The target is a KTSC domain-containing protein from the Bacteroidota/Chlorobiota group.

Target sequence: MRIINSFIKENIKVTIFDFDLKYVIKFEFGSLEQTYKVDKLEFTNHLDLEEKIDQNFIKSVNKRFDRMSKDLSCLYM

Starting nanobody, numbered sequentially rather than by an antibody scheme: EVQLVESGGRLVRTGGSLRLSCAASGYTFSLGTVGWFRQAPGKEREVVAAIVVLYGITWYADSVKGRFTISRDNAKNTVYLQMNSLKPEDTAVYYCARTKYPTPGFYEAEKYDYWGQGTQVTVSS

Computed backbone of the complex, before any changes:
Amino acid sequence: MRIINSFIKENIKVTIFDFDLKYVIKFEFGSLEQTYKVDKLEFTNHLDLEEKIDQNFIKSVNKRFDRMSKDLSCLYM
Amino acid sequence: EVQLVESGGRLVRTGGSLRLSCAASGYTFSLGTVGWFRQAPGKEREVVAAIVVLYGITWYADSVKGRFTISRDNAKNTVYLQMNSLKPEDTAVYYCARTKYPTPGFYEAEKYDYWGQGTQVTVSS
């Protein structure tokens, strides 16, 4: 798996990997991660994919991290 | 119940320095996000700095970058805001706030569950 690009958007680290016939997209916030695998053929290139990771998509990722943070707190109790 | 107590606000001269403290008591998932907000007369409340305590992730508004530093002392359950090179436009009531759980959404005041009473900072020319 090879890193194509990495950036921070709204305090979430986004890493895009080249893996065979797929892009792998990893979102990171502290110890939490969300990962998606998408078919390369559905996108012109990785810049096309990055453009579709817009503010609304990031807001959805953020909401899921908020829920994951709450869930994780149960393990620290 | 979580209670936040700010301290350290006072009158200082332009170019001066000041350190604000935000002490928490009661149960905290001590590892939420702590934000410093400020509200100047006639203006809307704005976030100036934040720290995701568990991860040590810090953030600063552009207007304070390089001048303000947010830090924590886990032993005292306290978060600090060190304010250097103060300007008259930094004059405001400063509020400490905390989220219950870590969040990347620290820009959103509505995410903050606990708020202090505020401490006045006045910067004179």

Every structure and outcome here is a prediction, with no measured affinity behind it.

## Mutant 1

Problem: What does F106R, in the binder's CDR3, do to the starting design?

Solution: It is predicted to be harmful. Phe106 rests against target Asn11, whereas the arginine mutant cannot be placed reliably on the target. A charged side chain may be a poor substitute for that nonpolar surface.

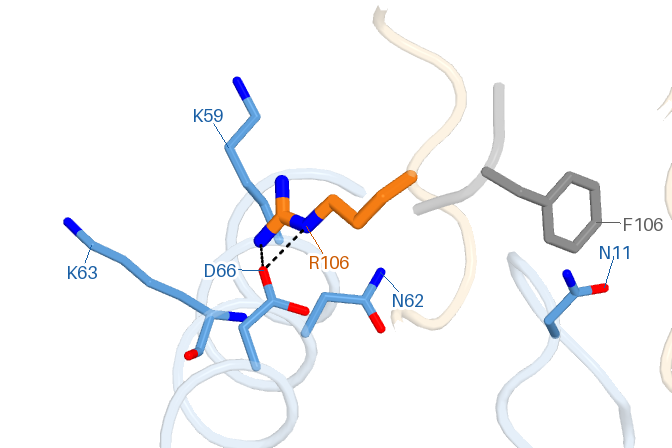
F106R near target Asn11, Asn62 and Asp66, with the old side chain gray, the new one orange and target residues blue. Here and below, any dashes link polar atoms that lie close in one sampled model; the text goes by what most predictions agree on, which may be fewer bonds.

## Mutant 2

Problem: How does the starting design fare with L54F in CDR2 plus P104V and G105D in CDR3?

Solution: The set is predicted to be very harmful. Beforehand, Leu54 grazes target Tyr76 and Gly105 has no stable contact, but Pro104 nestles among target Ile12, Phe29, Asn62 and Phe65, its backbone hydrogen-bonded to Asn11. The mutant has no dependable pose. Losing proline is a plausible cause, though this mutant does not isolate it.

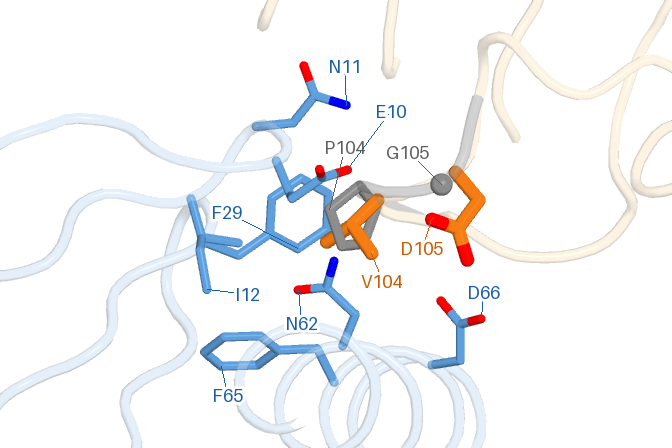
P104V and G105D near target Asn11, Ile12, Phe29, Asn62 and Phe65.

## Mutant 3

Problem: What follows from F106H, which puts a polar ring in CDR3?

Solution: This edit is predicted to be harmful. His106 hydrogen-bonds to target Asn11, where phenylalanine only packed. However, binder Pro104 loses its backbone bond to that asparagine, and binder Tyr55 stops packing against target Ser31. The new bond apparently does not repay those losses.

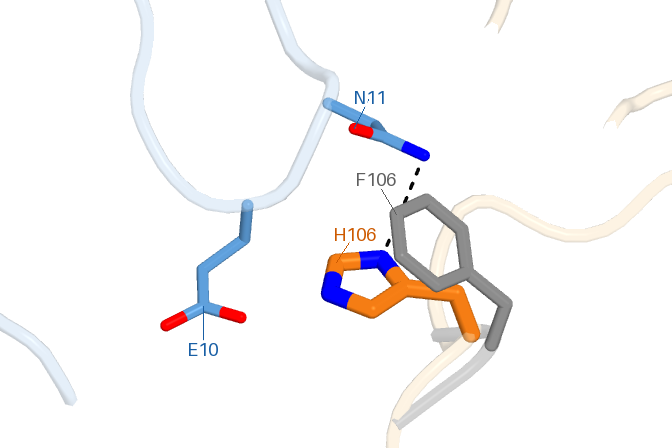
F106H beside target Glu10 and Asn11.

## Mutant 4

Problem: How does an aliphatic side chain, F106L, compare at the same position?

Solution: Leucine is predicted to be helpful, and this mutant becomes the running best. Leu106 lies against target Asn11 just as Phe106 did, so the contacts alone do not explain the gain. A smaller side chain that remains nonpolar may fit more comfortably.

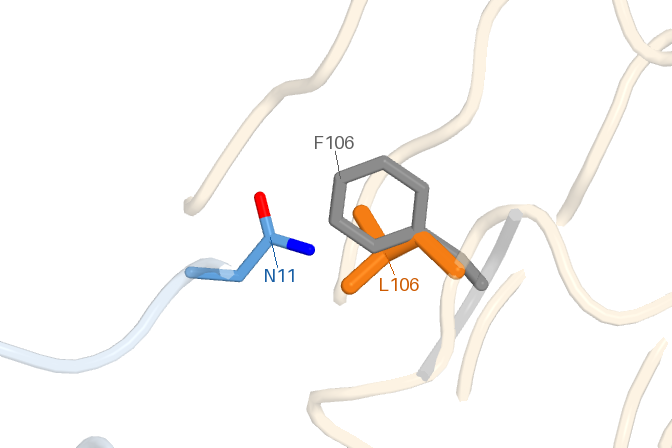
F106L beside target Asn11.

## Mutant 5

Problem: With Leu106 carried forward, what is the effect of Y107K in CDR3?

Solution: It is predicted to be very harmful. In the running best, Tyr107 hydrogen-bonds to target Glu10. Lysine might seem a natural partner for that acid, yet no reliable complex emerges. Opposite charges alone evidently do not ensure a fit.

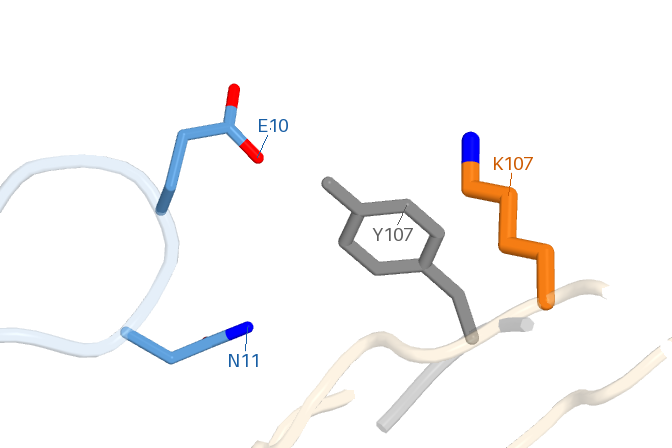
Y107K near target Glu10 and Asn11, with the mutant laid onto the earlier design's pose.

## Mutant 6

Problem: What happens when W59Q in CDR2 joins Y101W and L106N in CDR3?

Solution: Together they are predicted to be very harmful. Before the edits, Trp59 brushes target Asn11, Leu106 packs against it, and Tyr101 lies along target Ser69, Lys70 and Ser73. Afterward the pose is uncertain. Two amides replace hydrophobic groups near Asn11, which may matter, but the blame cannot be divided.

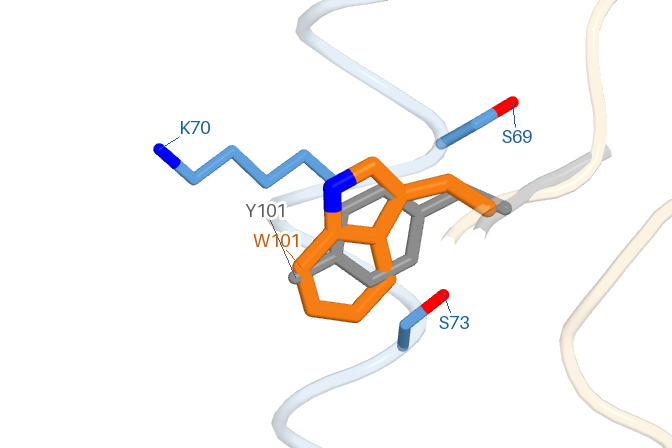
Y101W beside target Ser69, Lys70 and Ser73.

## Mutant 7

Problem: How does the running best respond to P104S alone, in CDR3?

Solution: Serine is predicted to be very harmful. Pro104 fills a largely hydrophobic site formed by target Ile12, Phe29, Asn62 and Phe65, and the mutant finds no convincing placement. Serine offers less nonpolar surface and frees the backbone, which could also undermine the hydrogen bond to target Asn11.

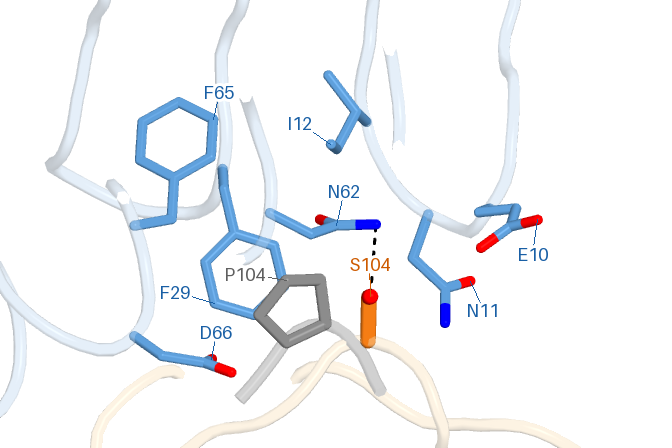
P104S among target Asn11, Ile12, Phe29, Asn62 and Phe65.

## Mutant 8

Problem: What does a larger, hydrophobic residue do there, as in P104L?

Solution: It too is predicted to be very harmful, with no trustworthy pose to replace proline's contacts. Since polar and hydrophobic replacements both fare badly, the site probably depends on proline's compact ring and the loop shape it imposes.

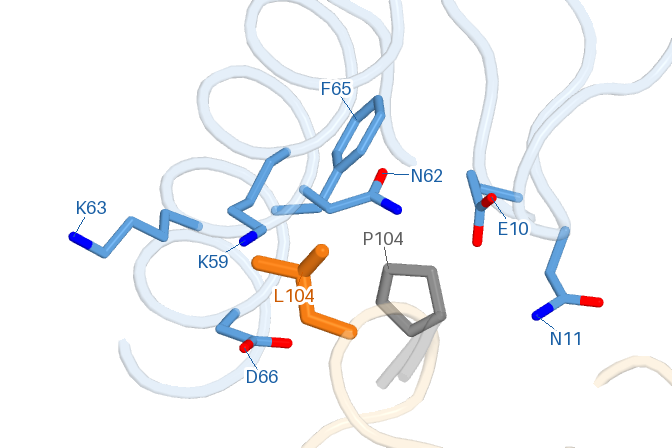
P104L near target Asn11, Asn62, Phe65 and Asp66, with the mutant laid onto the earlier design's pose.

## Mutant 9

Problem: What is the result of V52W in CDR2?

Solution: The edit is predicted to be very harmful. Val52 sits against target Phe29, which binder Tyr55, Ile57, Pro102 and Pro104 also surround. The tryptophan mutant has no well-defined placement, perhaps because an indole is too bulky for this cluster.

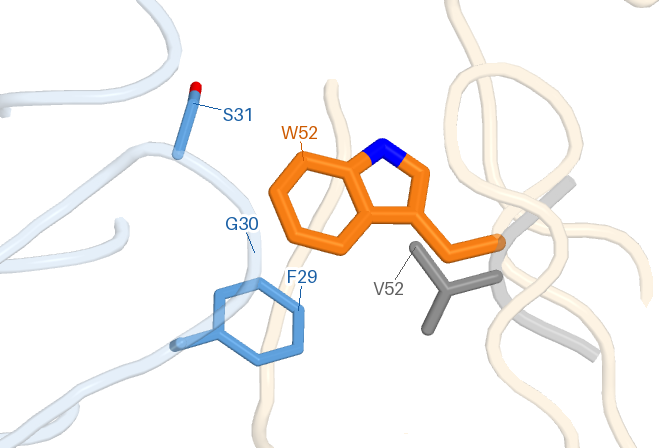
V52W beside target Phe29, Gly30 and Ser31.

## Mutant 10

Problem: How does T33N, in CDR1, affect the design?

Solution: It is predicted to be helpful and joins Leu106 in the running best. Neither threonine nor asparagine makes a lasting contact with the target here, so the contacts leave the gain unexplained. An indirect effect on the binder's loops is possible.

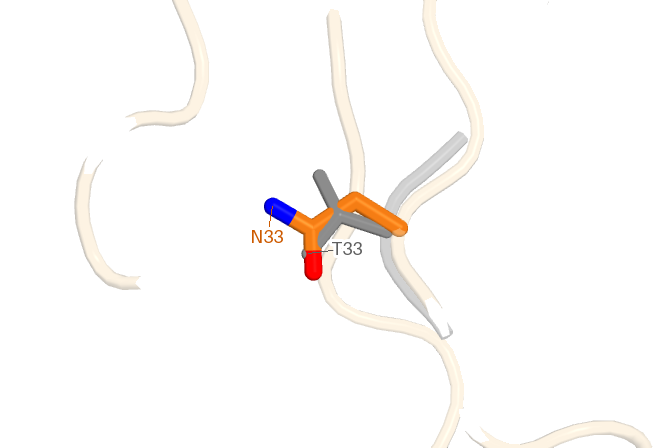
T33N, with no target residue close enough to be drawn.

## Mutant 11

Problem: With Asn33 and Leu106 in place, what comes of I57S in CDR2?

Solution: This change is predicted to be very harmful. Ile57 presses against target Phe29, while Ser57 gives up that contact and only skims target Asn11. A short, polar side chain probably cannot cover the aromatic ring as isoleucine does.

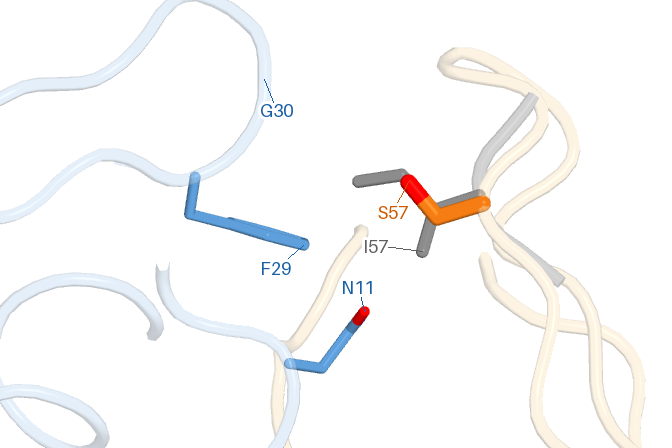
I57S near target Asn11, Phe29 and Gly30.

## Mutant 12

Problem: What does the CDR3 edit Y101W do on its own?

Solution: Alone, it is predicted to be harmful. Trp101 meets the same residues of the target helix as Tyr101, namely Ser69, Lys70 and Ser73, so no lost contact accounts for the drop. The larger penalty in mutant 6 suggests that its other edits also contributed.

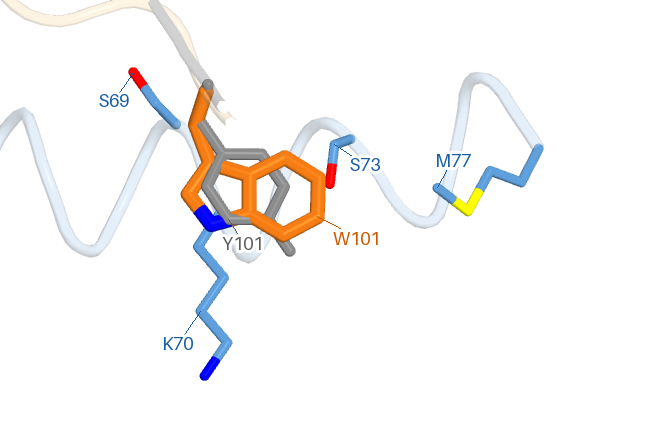
Y101W near target Ser69, Lys70, Ser73 and Met77.

## Mutant 13

Problem: How does the design fare with Y55F in CDR2 plus L106M and Y107E in CDR3?

Solution: The combination is predicted to be helpful, and all three edits enter the running best. Phe55 keeps tyrosine's packing against target Phe29, Gly30 and Ser31 but lacks its hydrogen bond to Ser31. Met106 takes over leucine's contact with target Asn11. Glu107 trades tyrosine's hydrogen bond to target Glu10 for one to Asn11, despite sitting near the like charge of Glu10. Binder Leu54 also settles against target Tyr76. No single edit can take the credit.

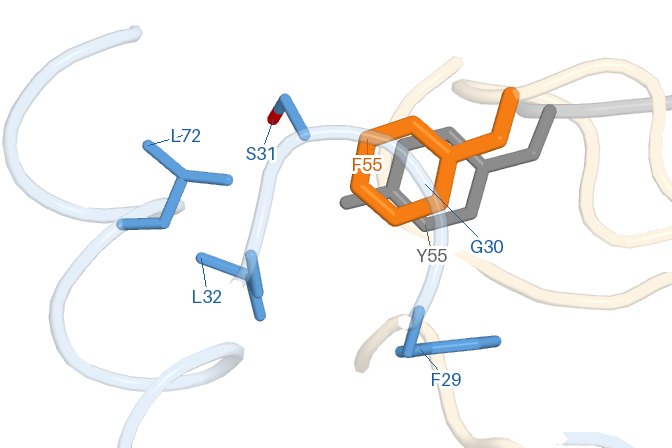
Y55F near target Phe29, Gly30, Ser31, Leu32 and Leu72.

## Mutant 14

Problem: What is the effect of F55M and W59L in CDR2 together with T103M in CDR3?

Solution: These edits are predicted to be very harmful. In the running best, Phe55 covers target Phe29, Gly30 and Ser31, Trp59 lightly touches target Asn11, and Thr103 hydrogen-bonds to target Asp66. The mutant cannot be positioned with confidence. Losing the aromatic ring or the threonine hydroxyl could be responsible, but neither is tested alone.

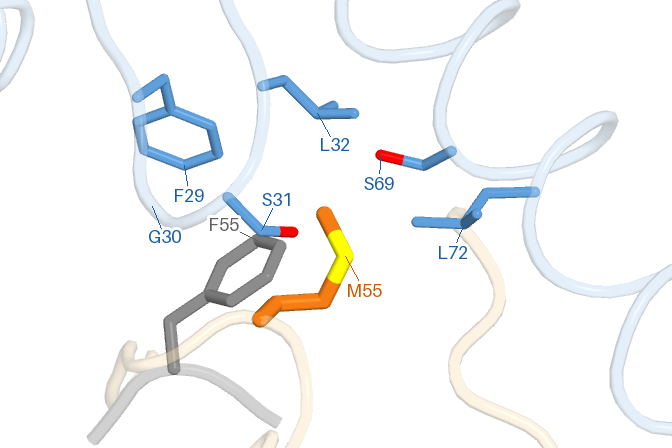
F55M near target Phe29, Gly30, Ser31 and Leu72.

## Mutant 15

Problem: What happens when F55Y returns tyrosine to this CDR2 position?

Solution: The reversal is predicted to be very harmful. The binder shifts, and Tyr55 lies against target Asp66, away from the Phe29, Gly30 and Ser31 patch that Phe55 covered. Binder Leu31 loses target Ser73, and binder Leu54 loses target Tyr76. This single edit shows a preference for phenylalanine in the running best. Tyrosine occupied the original patch in earlier designs, so the cost of its hydroxyl seems to depend on the rest of the binder.

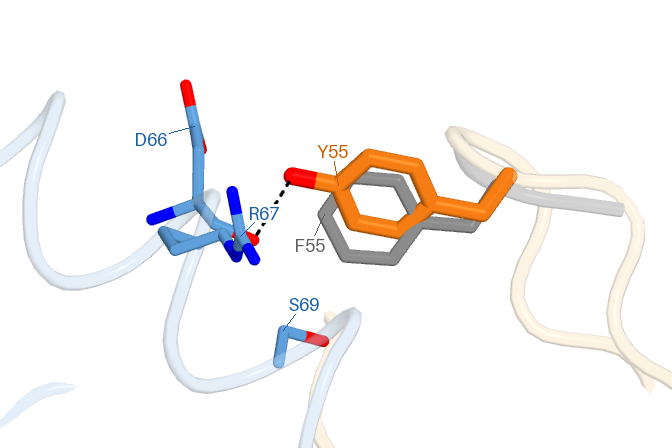
F55Y near target Asp66, Arg67 and Ser69, with the old binder laid onto the new pose.

## Mutant 16

Problem: What follows from shortening a CDR3 side chain with E108D?

Solution: It is predicted to be harmless, leaving the design about level, and the running best keeps Glu108. Neither acid engages the target steadily, and the charge is preserved, which fits a neutral result.

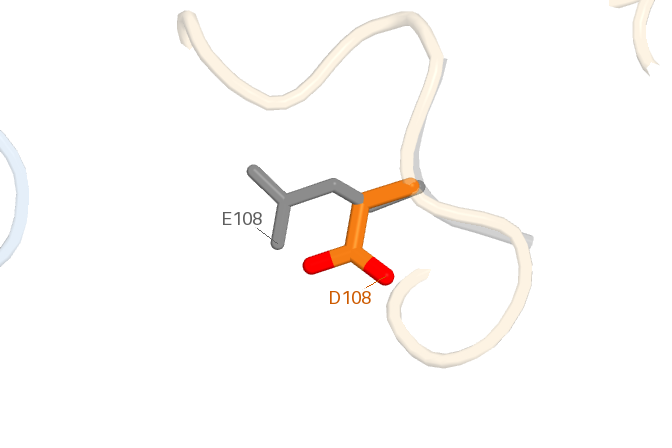
E108D, with no target residue near enough to be shown.

## Mutant 17

Problem: How do V52T and L54Y in CDR2 perform alongside Y101K in CDR3?

Solution: As a group they are predicted to be very harmful. Val52 contacts target Phe29, Leu54 contacts target Tyr76, and Tyr101 contacts target Lys70 and Ser73, while the mutant's pose is unresolved. Added polarity beside the aromatic rings, or a positive charge beside Lys70, could each contribute.

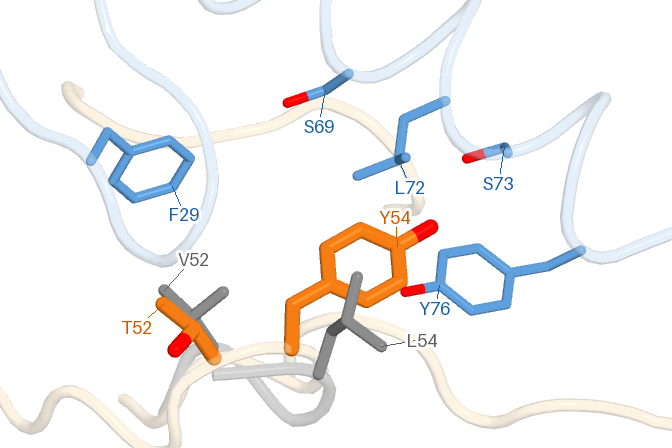
L54Y and V52T near target Phe29, Leu72 and Tyr76, with the mutant laid onto the earlier design's pose.

## Mutant 18

Problem: What do Y101E, T103Y and M106E, all in CDR3, do together?

Solution: The trio is predicted to be very harmful, and no credible pose results. Acids replace Tyr101, which lay against target Lys70 and Ser73, and Met106, which lay against target Asn11. A bulky ring replaces Thr103, the partner of target Asp66. Lost packing, crowding and repulsion from target acids are all possible causes.

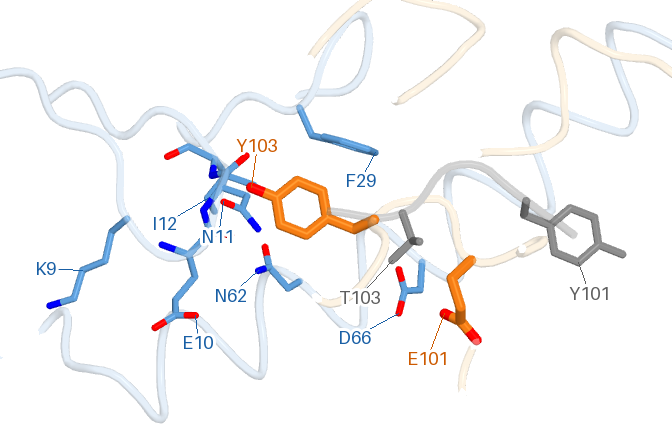
T103Y and Y101E with target Asn11, Phe29, Asn62 and Asp66, the mutant laid onto the earlier design's pose.

## What the predictions favor

The overall best is mutant 13, which differs from the start by T33N, Y55F, F106M and Y107E. It is predicted to be far better than the starting design, and its interface is modelled with confidence.

Final sequence: EVQLVESGGRLVRTGGSLRLSCAASGYTFSLGNVGWFRQAPGKEREVVAAIVVLFGITWYADSVKGRFTISRDNAKNTVYLQMNSLKPEDTAVYYCARTKYPTPGMEEAEKYDYWGQGTQVTVSS

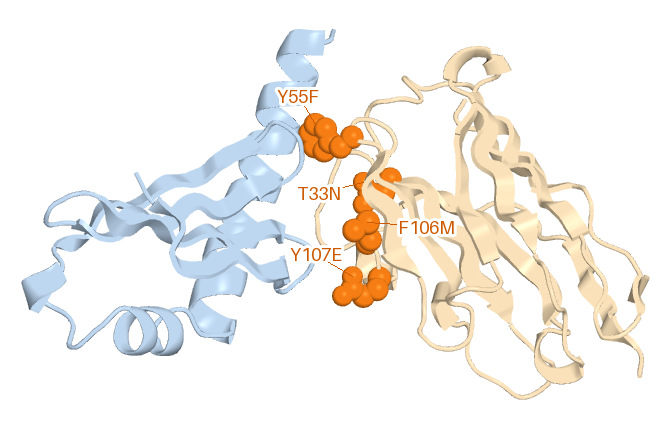
The whole final complex, with the target pale blue, the binder pale orange and side chains that differ from the start as orange spheres.

The predictions favor a closely fitted nonpolar cluster around target Phe29. On the binder, that means a small valine at 52, phenylalanine at 55, isoleucine at 57 and proline at 104, which also reaches target Ile12, Asn62 and Phe65 and bonds through its backbone to Asn11. Binder Pro102 links this cluster to target Ser69.

Along the target helix, the best design places Tyr101 against Lys70 and Ser73, Leu54 against Tyr76, and Leu31 against Ser73, Tyr76 and the adjoining Met77. Target Asp66 takes a hydrogen bond from binder Thr103 and a salt bridge from binder Lys111, though neither is tested alone. Beside target Asn11, the predictions favor a nonpolar, nonaromatic residue at binder position 106: leucine, or methionine in company with Phe55 and Glu107. Binder Asn33 is favored without any steady contact.

The predictions argue against replacing binder Pro104, adding tryptophan's bulk at 52 or 101, shrinking 57 to serine, placing arginine or histidine at 106 or lysine at 107, and restoring the hydroxyl at 55 in the final design.